The target is an HTH LytTR-type domain-containing protein.

Target sequence: MMSVALDARNRYEDLDIKKDVIFFRLGAPGLVCFHGTNYNIRKRMTGEQIQELIHDASFFKVGSDCYVNIGRIADIENDRLYFGEKGPESKSLPVSKRNQQTLRSLISSAR

Starting nanobody (VHH), numbered sequentially along the chain: EVQLVESGGGLVQPGGSLTLSCAASGFTFSDYLLAWYRQAPGKKRELVAFIEVEGFASYMDSVKGRFTISRDNAKNSVYLQMNSLRAEDTAVYYCAALRQDGPGFSWGQGTLVTVSS

Predicted complex (target, then binder):
Amino acid sequence: MMSVALDARNRYEDLDIKKDVIFFRLGAPGLVCFHGTNYNIRKRMTGEQIQELIHDASFFKVGSDCYVNIGRIADIENDRLYFGEKGPESKSLPVSKRNQQTLRSLISSAR
Amino acid sequence: EVQLVESGGGLVQPGGSLTLSCAASGFTFSDYLLAWYRQAPGKKRELVAFIEVEGFASYMDSVKGRFTISRDNAKNSVYLQMNSLRAEDTAVYYCAALRQDGPGFSWGQGTLVTVSS
């Protein structure tokens, strides 16, 4: 659960991980690095929380410690996953050919 | 000829359980990611669960802790154990096999699950 300080009301609003995160990486034990379009947030999570996260069907494992948000993939090209417009500041991930076809099928079937 | 055949659906009371099965003929599941999808009346087809070649399983939020996907490559089958069924689980359930180098085999005719008192 991520919190962001809000405006003048001085309140926190939780970020919806399944809507806002484009991918996450598992780091040191208990640490998860969430990547959004224009942010990175490191969060300590319990083992139980991590198990729940990695087994969520919103995400697909594309590396030993990297999980991509299926619903945020905009394009698969040149052995890379893209999550929006392709510019010099845009985030992208390498993806194996085996995983590319699997992801294309999951994306087209999940609408 | 290649076919996917879903079975095991039926009418069950809320809180009940069902086991769905999907068997392939004409090909083998061993190199495929296997998935269950469902489509409720008036709704889009949605992914329920998938299981990777090596057995790693993933689930949508609404079924976590209640449904278990499993595969048996020797029997060329994938299963969905559904426990603690709710009215909102009512849908036609479809299995799919997804592969890297070609189109996945998407759907048979499905198997209807109705959860009602």
């Amino acid at each position: 659960m991520m919190s962001v300080a809000l405006d003048a009301r001085n309140r926190y609003e939780d970020l919806d991980i399944k809507k806002d995160v484009i991918f996450f990486r598992l780091g040191a034990p208990g640490l998860v690095c969430f990547h959004g379009t224009n942010y990175n947030i490191r969060k300590r999570m319990t083992g139980e929380q991590i198990q729940e996260l990695i087994h969520d069907a919103s995400f697909f494992k594309v590396g030993s410690d990297c999980y991509v948000n299926i619903g945020r993939i905009a394009d698969i090209e040149n052995d890379r996953l893209y999550f929006g417009e392709k510019g010099p500041e845009s985030k992208s991930l390498p993806v194996s050919k085996r995983n590319q076809q699997t992801l294309r099928s999951l994306i087209s079937s999940a609408r | 000829e290649v076919q996917l055949v879903e079975s095991g659906g039926g009418l069950v009371q809320p809180g009940g359980s069902l086991t769905l099965s999907c068997a392939a003929s004409g090909f083998t599941f061993s190199d495929y990611l296997l998935a269950w999808y469902r489509q409720a009346p008036g709704k889009k087809r949605e992914l329920v669960a998938f299981i990777e070649v090596e057995g790693f399983a993933s689930y949508m939020d609404s079924v976590k802790g209640r449904f278990t996907i499993s595969r048996d490559n020797a029997k060329n089958s994938v299963y969905l154990q559904m426990n603690s069924l709710r009215a909102e689980d009512t849908a036609v359930y479809y299995c799919a096999a997804l592969r890297q180098d070609g189109p996945g085999f998407s759907w048979g005719q499905g198997t209807l699950v109705t959860v009602s008192s």

All structures and binding effects described here are computed, not measured.

## Variant 1: P103A

The swap P103A replaces a proline in the binder's CDR3 that has no stable contact with the target. The variant is predicted to bind more tightly than the starting design and becomes the parent, the best design so far, on which further swaps are made. Ala103 has no stable contact either, so contacts do not explain the gain. Removing the proline ring may let the loop take a more suitable shape.

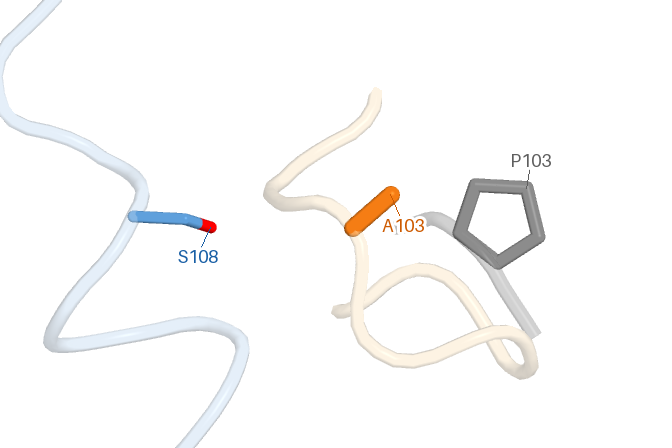
P103A near target Ser108, with the old binder laid onto the new pose; the old side chain is gray, the new one orange and the target blue. Throughout, dashed lines are the polar contacts of just the one model drawn; the text follows the consensus of the predictions, so the two can differ.

## Variant 2: F105I

Binder Phe105, also in CDR3, rests against Ser105, Leu106 and Ser109 on a target helix. With F105I, predicted affinity increases, and the swap is kept. Ile105 still touches both serines but no longer reaches Leu106. A compact hydrophobic side chain may fit this helix surface more comfortably than a broad ring.

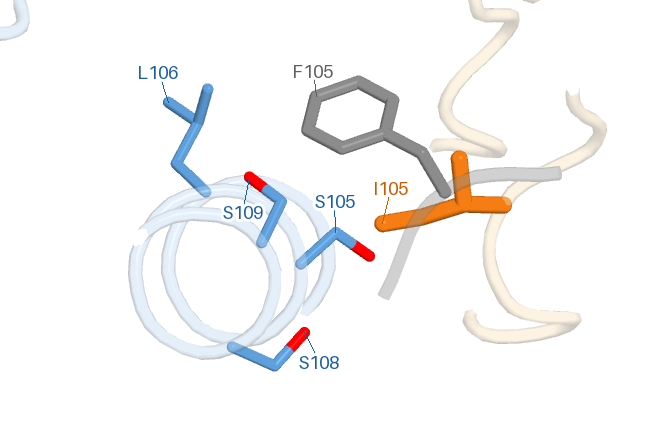
F105I with target Ser105, Leu106, Ser108 and Ser109.

## Variant 3: Y59S

Y59S removes the ring from CDR2 residue Tyr59, whose backbone forms hydrogen bonds with the backbone of target His55 and Ala57. The swap is strongly disfavored by the calculation, and the parent keeps tyrosine. Ser59 makes the same bonds, so they do not account for the loss. The ring may instead support the surrounding binder structure and hold this segment in position.

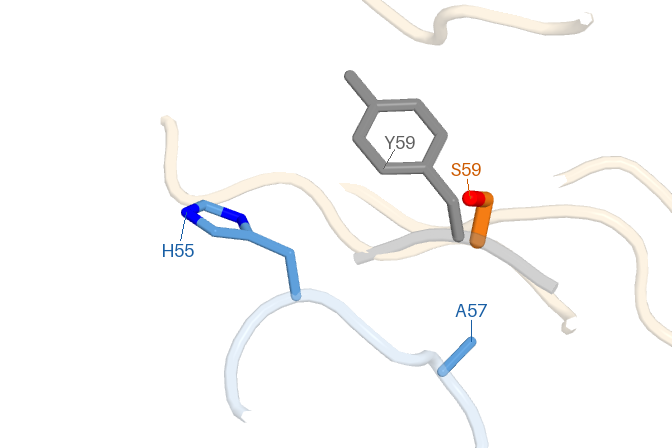
Y59S beside target His55 and Ala57.

## Variant 4: G102A

G102A adds a methyl group to CDR3 residue Gly102, which only grazes target Gln101. The calculation favors this variant, making it the new parent. Ala102 itself still just brushes Gln101, but its neighbors engage. Binder Ala103 gains a backbone hydrogen bond to target Gln101 and leans on target Arg104, while the backbone of binder Gly104 bonds to target Ser105. Alanine allows fewer backbone conformations than glycine and probably settles the loop against the helix.

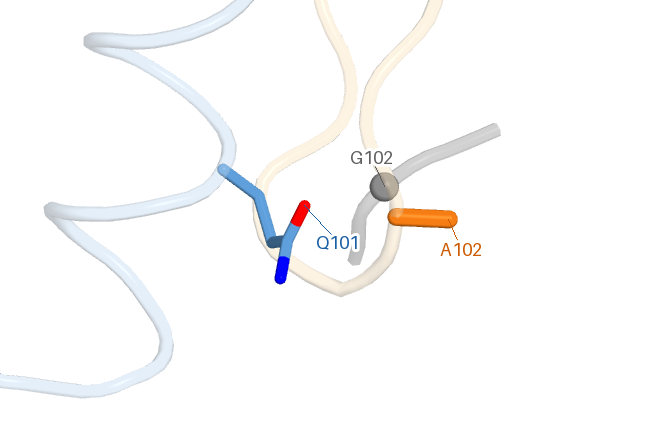
G102A next to target Gln101.

## Variant 5: A57S

In CDR2, binder Ala57 hydrogen-bonds through its backbone to target His55, and A57S gives it a hydroxyl group. Predicted affinity is essentially unchanged, so the parent stays as it is. Ser57 keeps the bond and adds no contact, which suggests that the main chain does the work here.

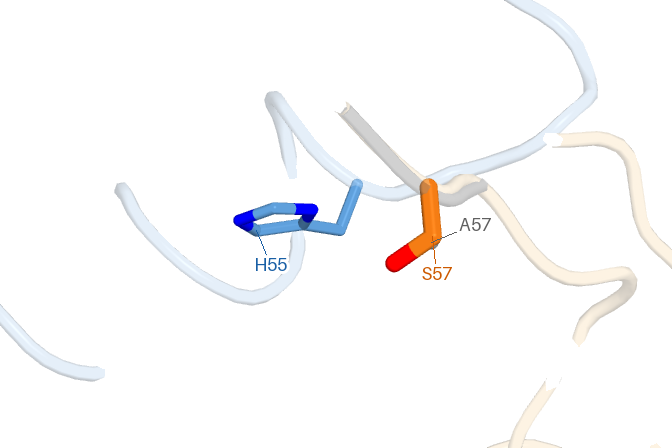
A57S alongside target His55.

## Variant 6: Y59F

Y59F takes only the hydroxyl from binder Tyr59, the residue paired backbone to backbone with target His55 and Ala57. The swap is predicted to be harmless, but offers no gain and is not adopted. Phe59 retains both pairings. Since phenylalanine can stand in for tyrosine in the calculation and serine cannot, the ring appears to matter and the hydroxyl appears dispensable.

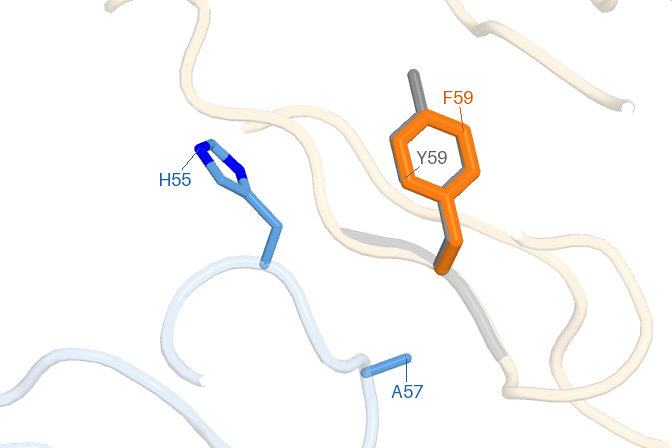
Y59F with target His55 and Ala57.

## Variant 7: A103R

In the parent, binder Ala103 lies against target Arg104 and makes a backbone hydrogen bond to target Gln101. A103R puts a long, positively charged side chain there. This variant is predicted to bind more weakly and is dropped. Arg103 holds no lasting contact, and the bond from binder Gly104 to target Ser105 also disappears. Bulk, or repulsion from target Arg104, may push the loop off the helix.

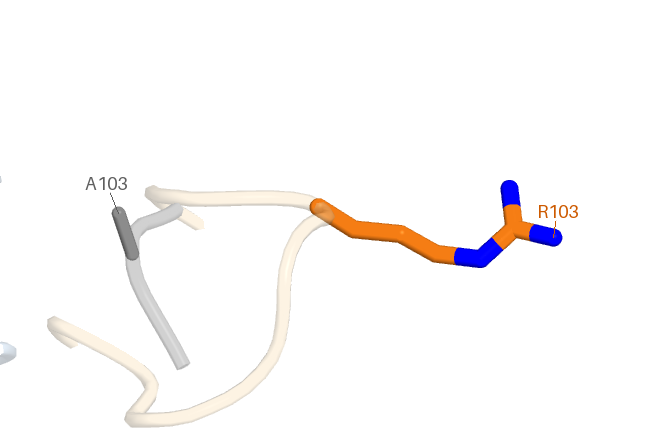
A103R, with the old binder laid onto the new pose and no target residue near enough to draw.

## Variant 8: E52S

E52S shortens and neutralizes CDR2 residue Glu52, which sits against Phe60 on a target strand. The swap is predicted to be helpful and joins the parent. Ser52 has no persistent contact with the target, so the benefit probably comes from what is removed. A carboxylate pressed against a hydrophobic ring can lose favorable interactions with water and get little in return.

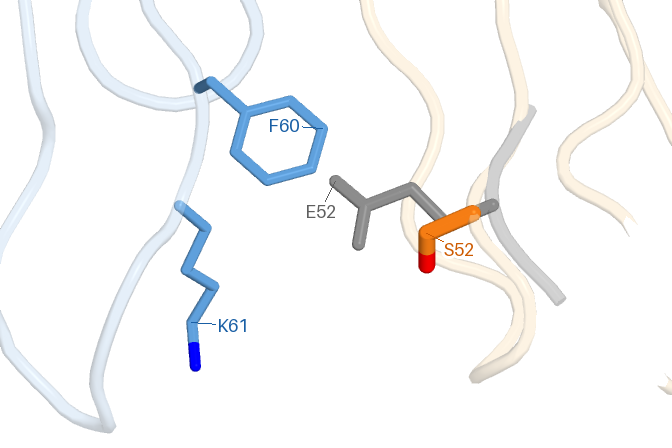
E52S near target Phe60 and Lys61.

## Variant 9: A103T

A103T brings a small, branched, polar side chain to binder position 103, where alanine touches target Arg104 and bonds through its backbone to target Gln101. The calculation shows no clear preference, and alanine stays. Thr103 preserves both contacts and adds another hydrogen bond to Gln101. That bond may do little more than replace one to water.

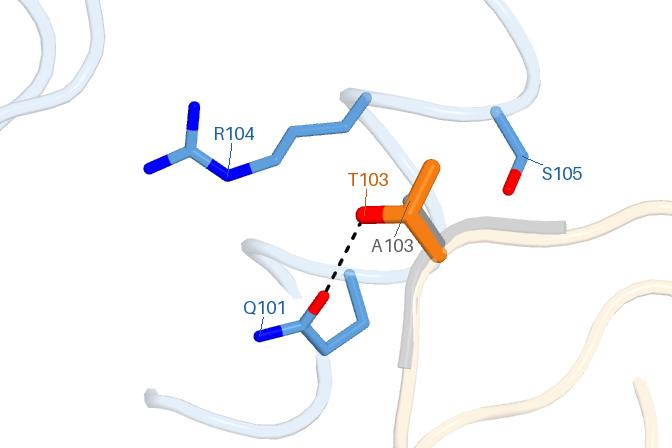
A103T among target Gln101, Arg104 and Ser105.

## Variant 10: F50V

Binder Phe50 in CDR2 contacts target Ala57, Phe60 and Leu106, spanning a loop, a strand and a helix. F50V trades its ring for a short aliphatic group. Predicted affinity decreases sharply, and the parent retains phenylalanine. The variant cannot be placed on the target with confidence, so its contacts are unknown. Valine is probably too short to cover this hydrophobic patch.

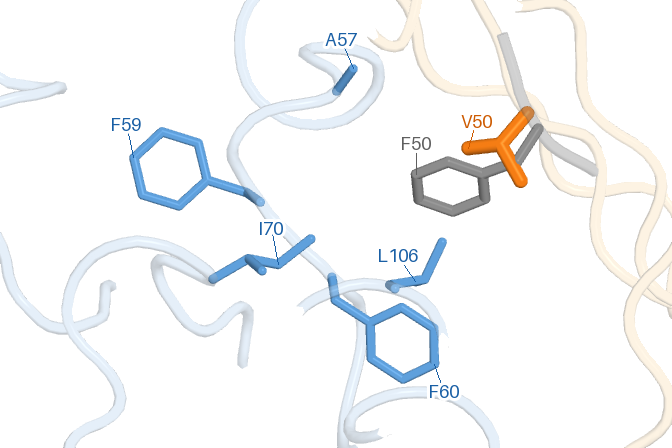
F50V with target Ala57, Phe59, Phe60, Ile70 and Leu106.

## Variant 11: G104T

G104T adds a branched side chain to CDR3 residue Gly104, whose backbone hydrogen-bonds to target Ser105. The variant is predicted to bind about as tightly as the parent and is not carried forward. Thr104 makes the same bond, so the loop does not seem to need glycine's flexibility at this position.

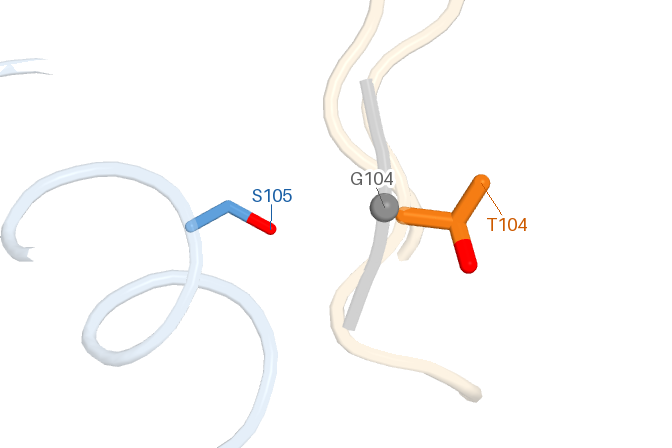
G104T beside target Ser105.

## Variant 12: S58R

Binder Ser58 tucks against target Ala57, between the two CDR2 residues that make backbone hydrogen bonds to the target. S58R makes it much larger and positively charged. The swap is predicted to be very harmful and is discarded. No reliable bound arrangement emerges, which leaves the cause uncertain. Arginine may lack room where the chains run so close, disrupting the bonds on either side.

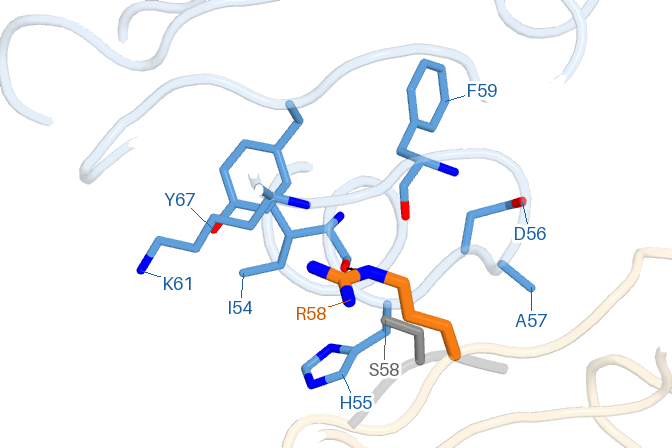
S58R with target Ile54, His55, Asp56, Ala57, Phe59, Lys61 and Tyr67.

## Variant 13: G104H

G104H places an imidazole ring at binder position 104, where glycine contributes a main-chain hydrogen bond to target Ser105. Predicted affinity holds about level, and the parent is unchanged. His104 keeps that bond without finding another partner, plausibly because its side chain points away from the target.

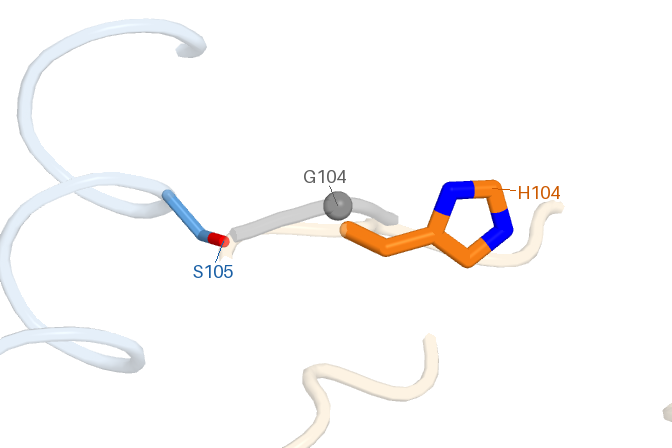
G104H next to target Ser105.

## Variant 14: F56L

The ring of CDR2 residue Phe56 touches target Ile54, His55, Lys61 and Tyr67, and F56L replaces it with a smaller hydrophobic group. The calculation neither favors nor disfavors the swap, so phenylalanine remains. Leu56 touches only Lys61. The lost contacts apparently contribute little, a reminder that a residue with many neighbors is not necessarily an anchor.

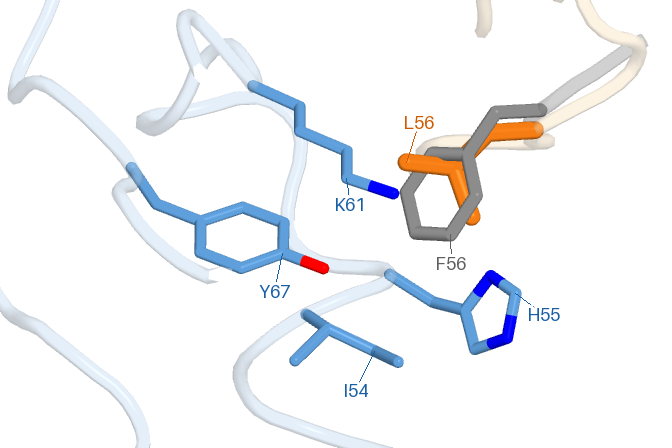
F56L among target Ile54, His55, Lys61 and Tyr67.

## Variant 15: I105Q

I105Q puts a polar amide in place of binder Ile105, which in the current parent rests on target Ser105. Predicted affinity decreases, and isoleucine is retained. Gln105 forms a hydrogen bond to target Ser109, and binder Phe50 picks up a contact with target Ile70. However, binder Gln100 leaves target Arg98, and binder Ala103 loses its hold on target Gln101 and Arg104. The new bond seems to come at the cost of how the rest of CDR3 sits on the helix.

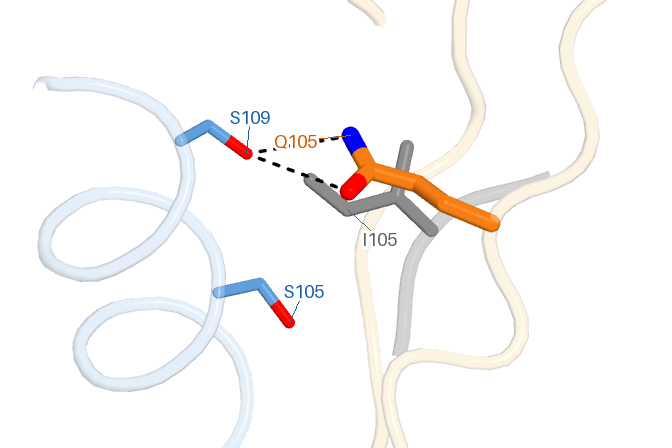
I105Q with target Ser105 and Ser109.

## Variant 16: G104R

G104R introduces a long, positive side chain at binder Gly104, which meets target Ser105 through a backbone hydrogen bond. The swap is predicted to be neutral and is not taken up. The bond persists, and binder Phe50 gains a contact with target Ile70 without evident benefit. As with threonine and histidine, the side chain probably faces solvent, which would explain why arginine is tolerated here but not at binder position 103.

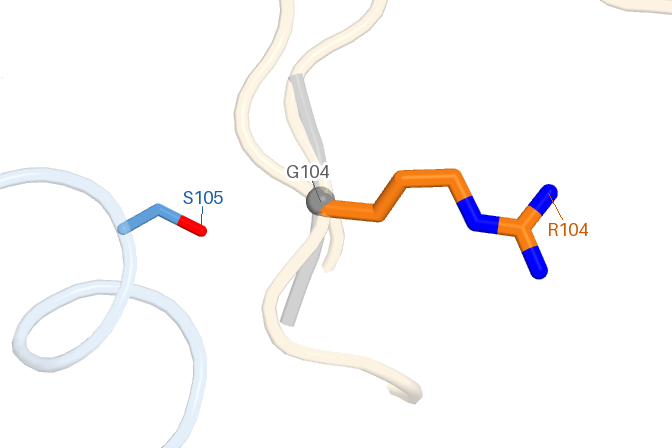
G104R alongside target Ser105.

## The resulting design

The best design overall is variant 8, which carries E52S/G102A/P103A/F105I and is predicted to bind much more tightly than the starting nanobody. Its interface is modelled with confidence.

Final sequence: EVQLVESGGGLVQPGGSLTLSCAASGFTFSDYLLAWYRQAPGKKRELVAFISVEGFASYMDSVKGRFTISRDNAKNSVYLQMNSLRAEDTAVYYCAALRQDAAGISWGQGTLVTVSS

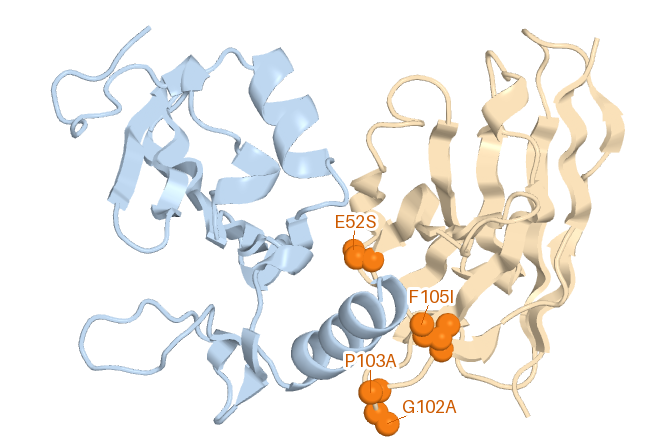
The whole final complex, with the target in pale blue, the binder in pale orange and the side chains of E52S/G102A/P103A/F105I as orange spheres.

## What this target wants from a binder

Around CDR2, the predictions favor a large hydrophobic side chain at binder position 50, where phenylalanine covers target Ala57, Phe60 and Leu106. Binder residues 57 to 59 hold target His55 and Ala57 through backbone hydrogen bonds. This stretch does best with a small residue at 58 and an aromatic one, tyrosine or phenylalanine, at 59. Position 57 accepts alanine or serine, and 56 accepts phenylalanine or leucine. At 52, near target Phe60, a small neutral serine is preferred to glutamate.

In CDR3, the predictions favor a loop that lays its backbone against target Gln101 and Ser105. That means alanine over glycine at binder position 102, alanine or threonine at 103, and a compact hydrophobic isoleucine at 105. Position 104 tolerates every side chain tried.

The final model also has salt bridges from binder Glu54, Asp61 and Lys64 to target Arg98, Lys18 and Asp56, respectively, and binder Leu33, Tyr37 and Leu98 lie along the target helix. No variant tests these positions, so their importance is unknown.

The changes the predictions most strongly disfavor are replacing the ring at binder position 50 or 59 with a small side chain and putting arginine at 58. They also argue against proline or arginine at 103, and against phenylalanine or glutamine at 105.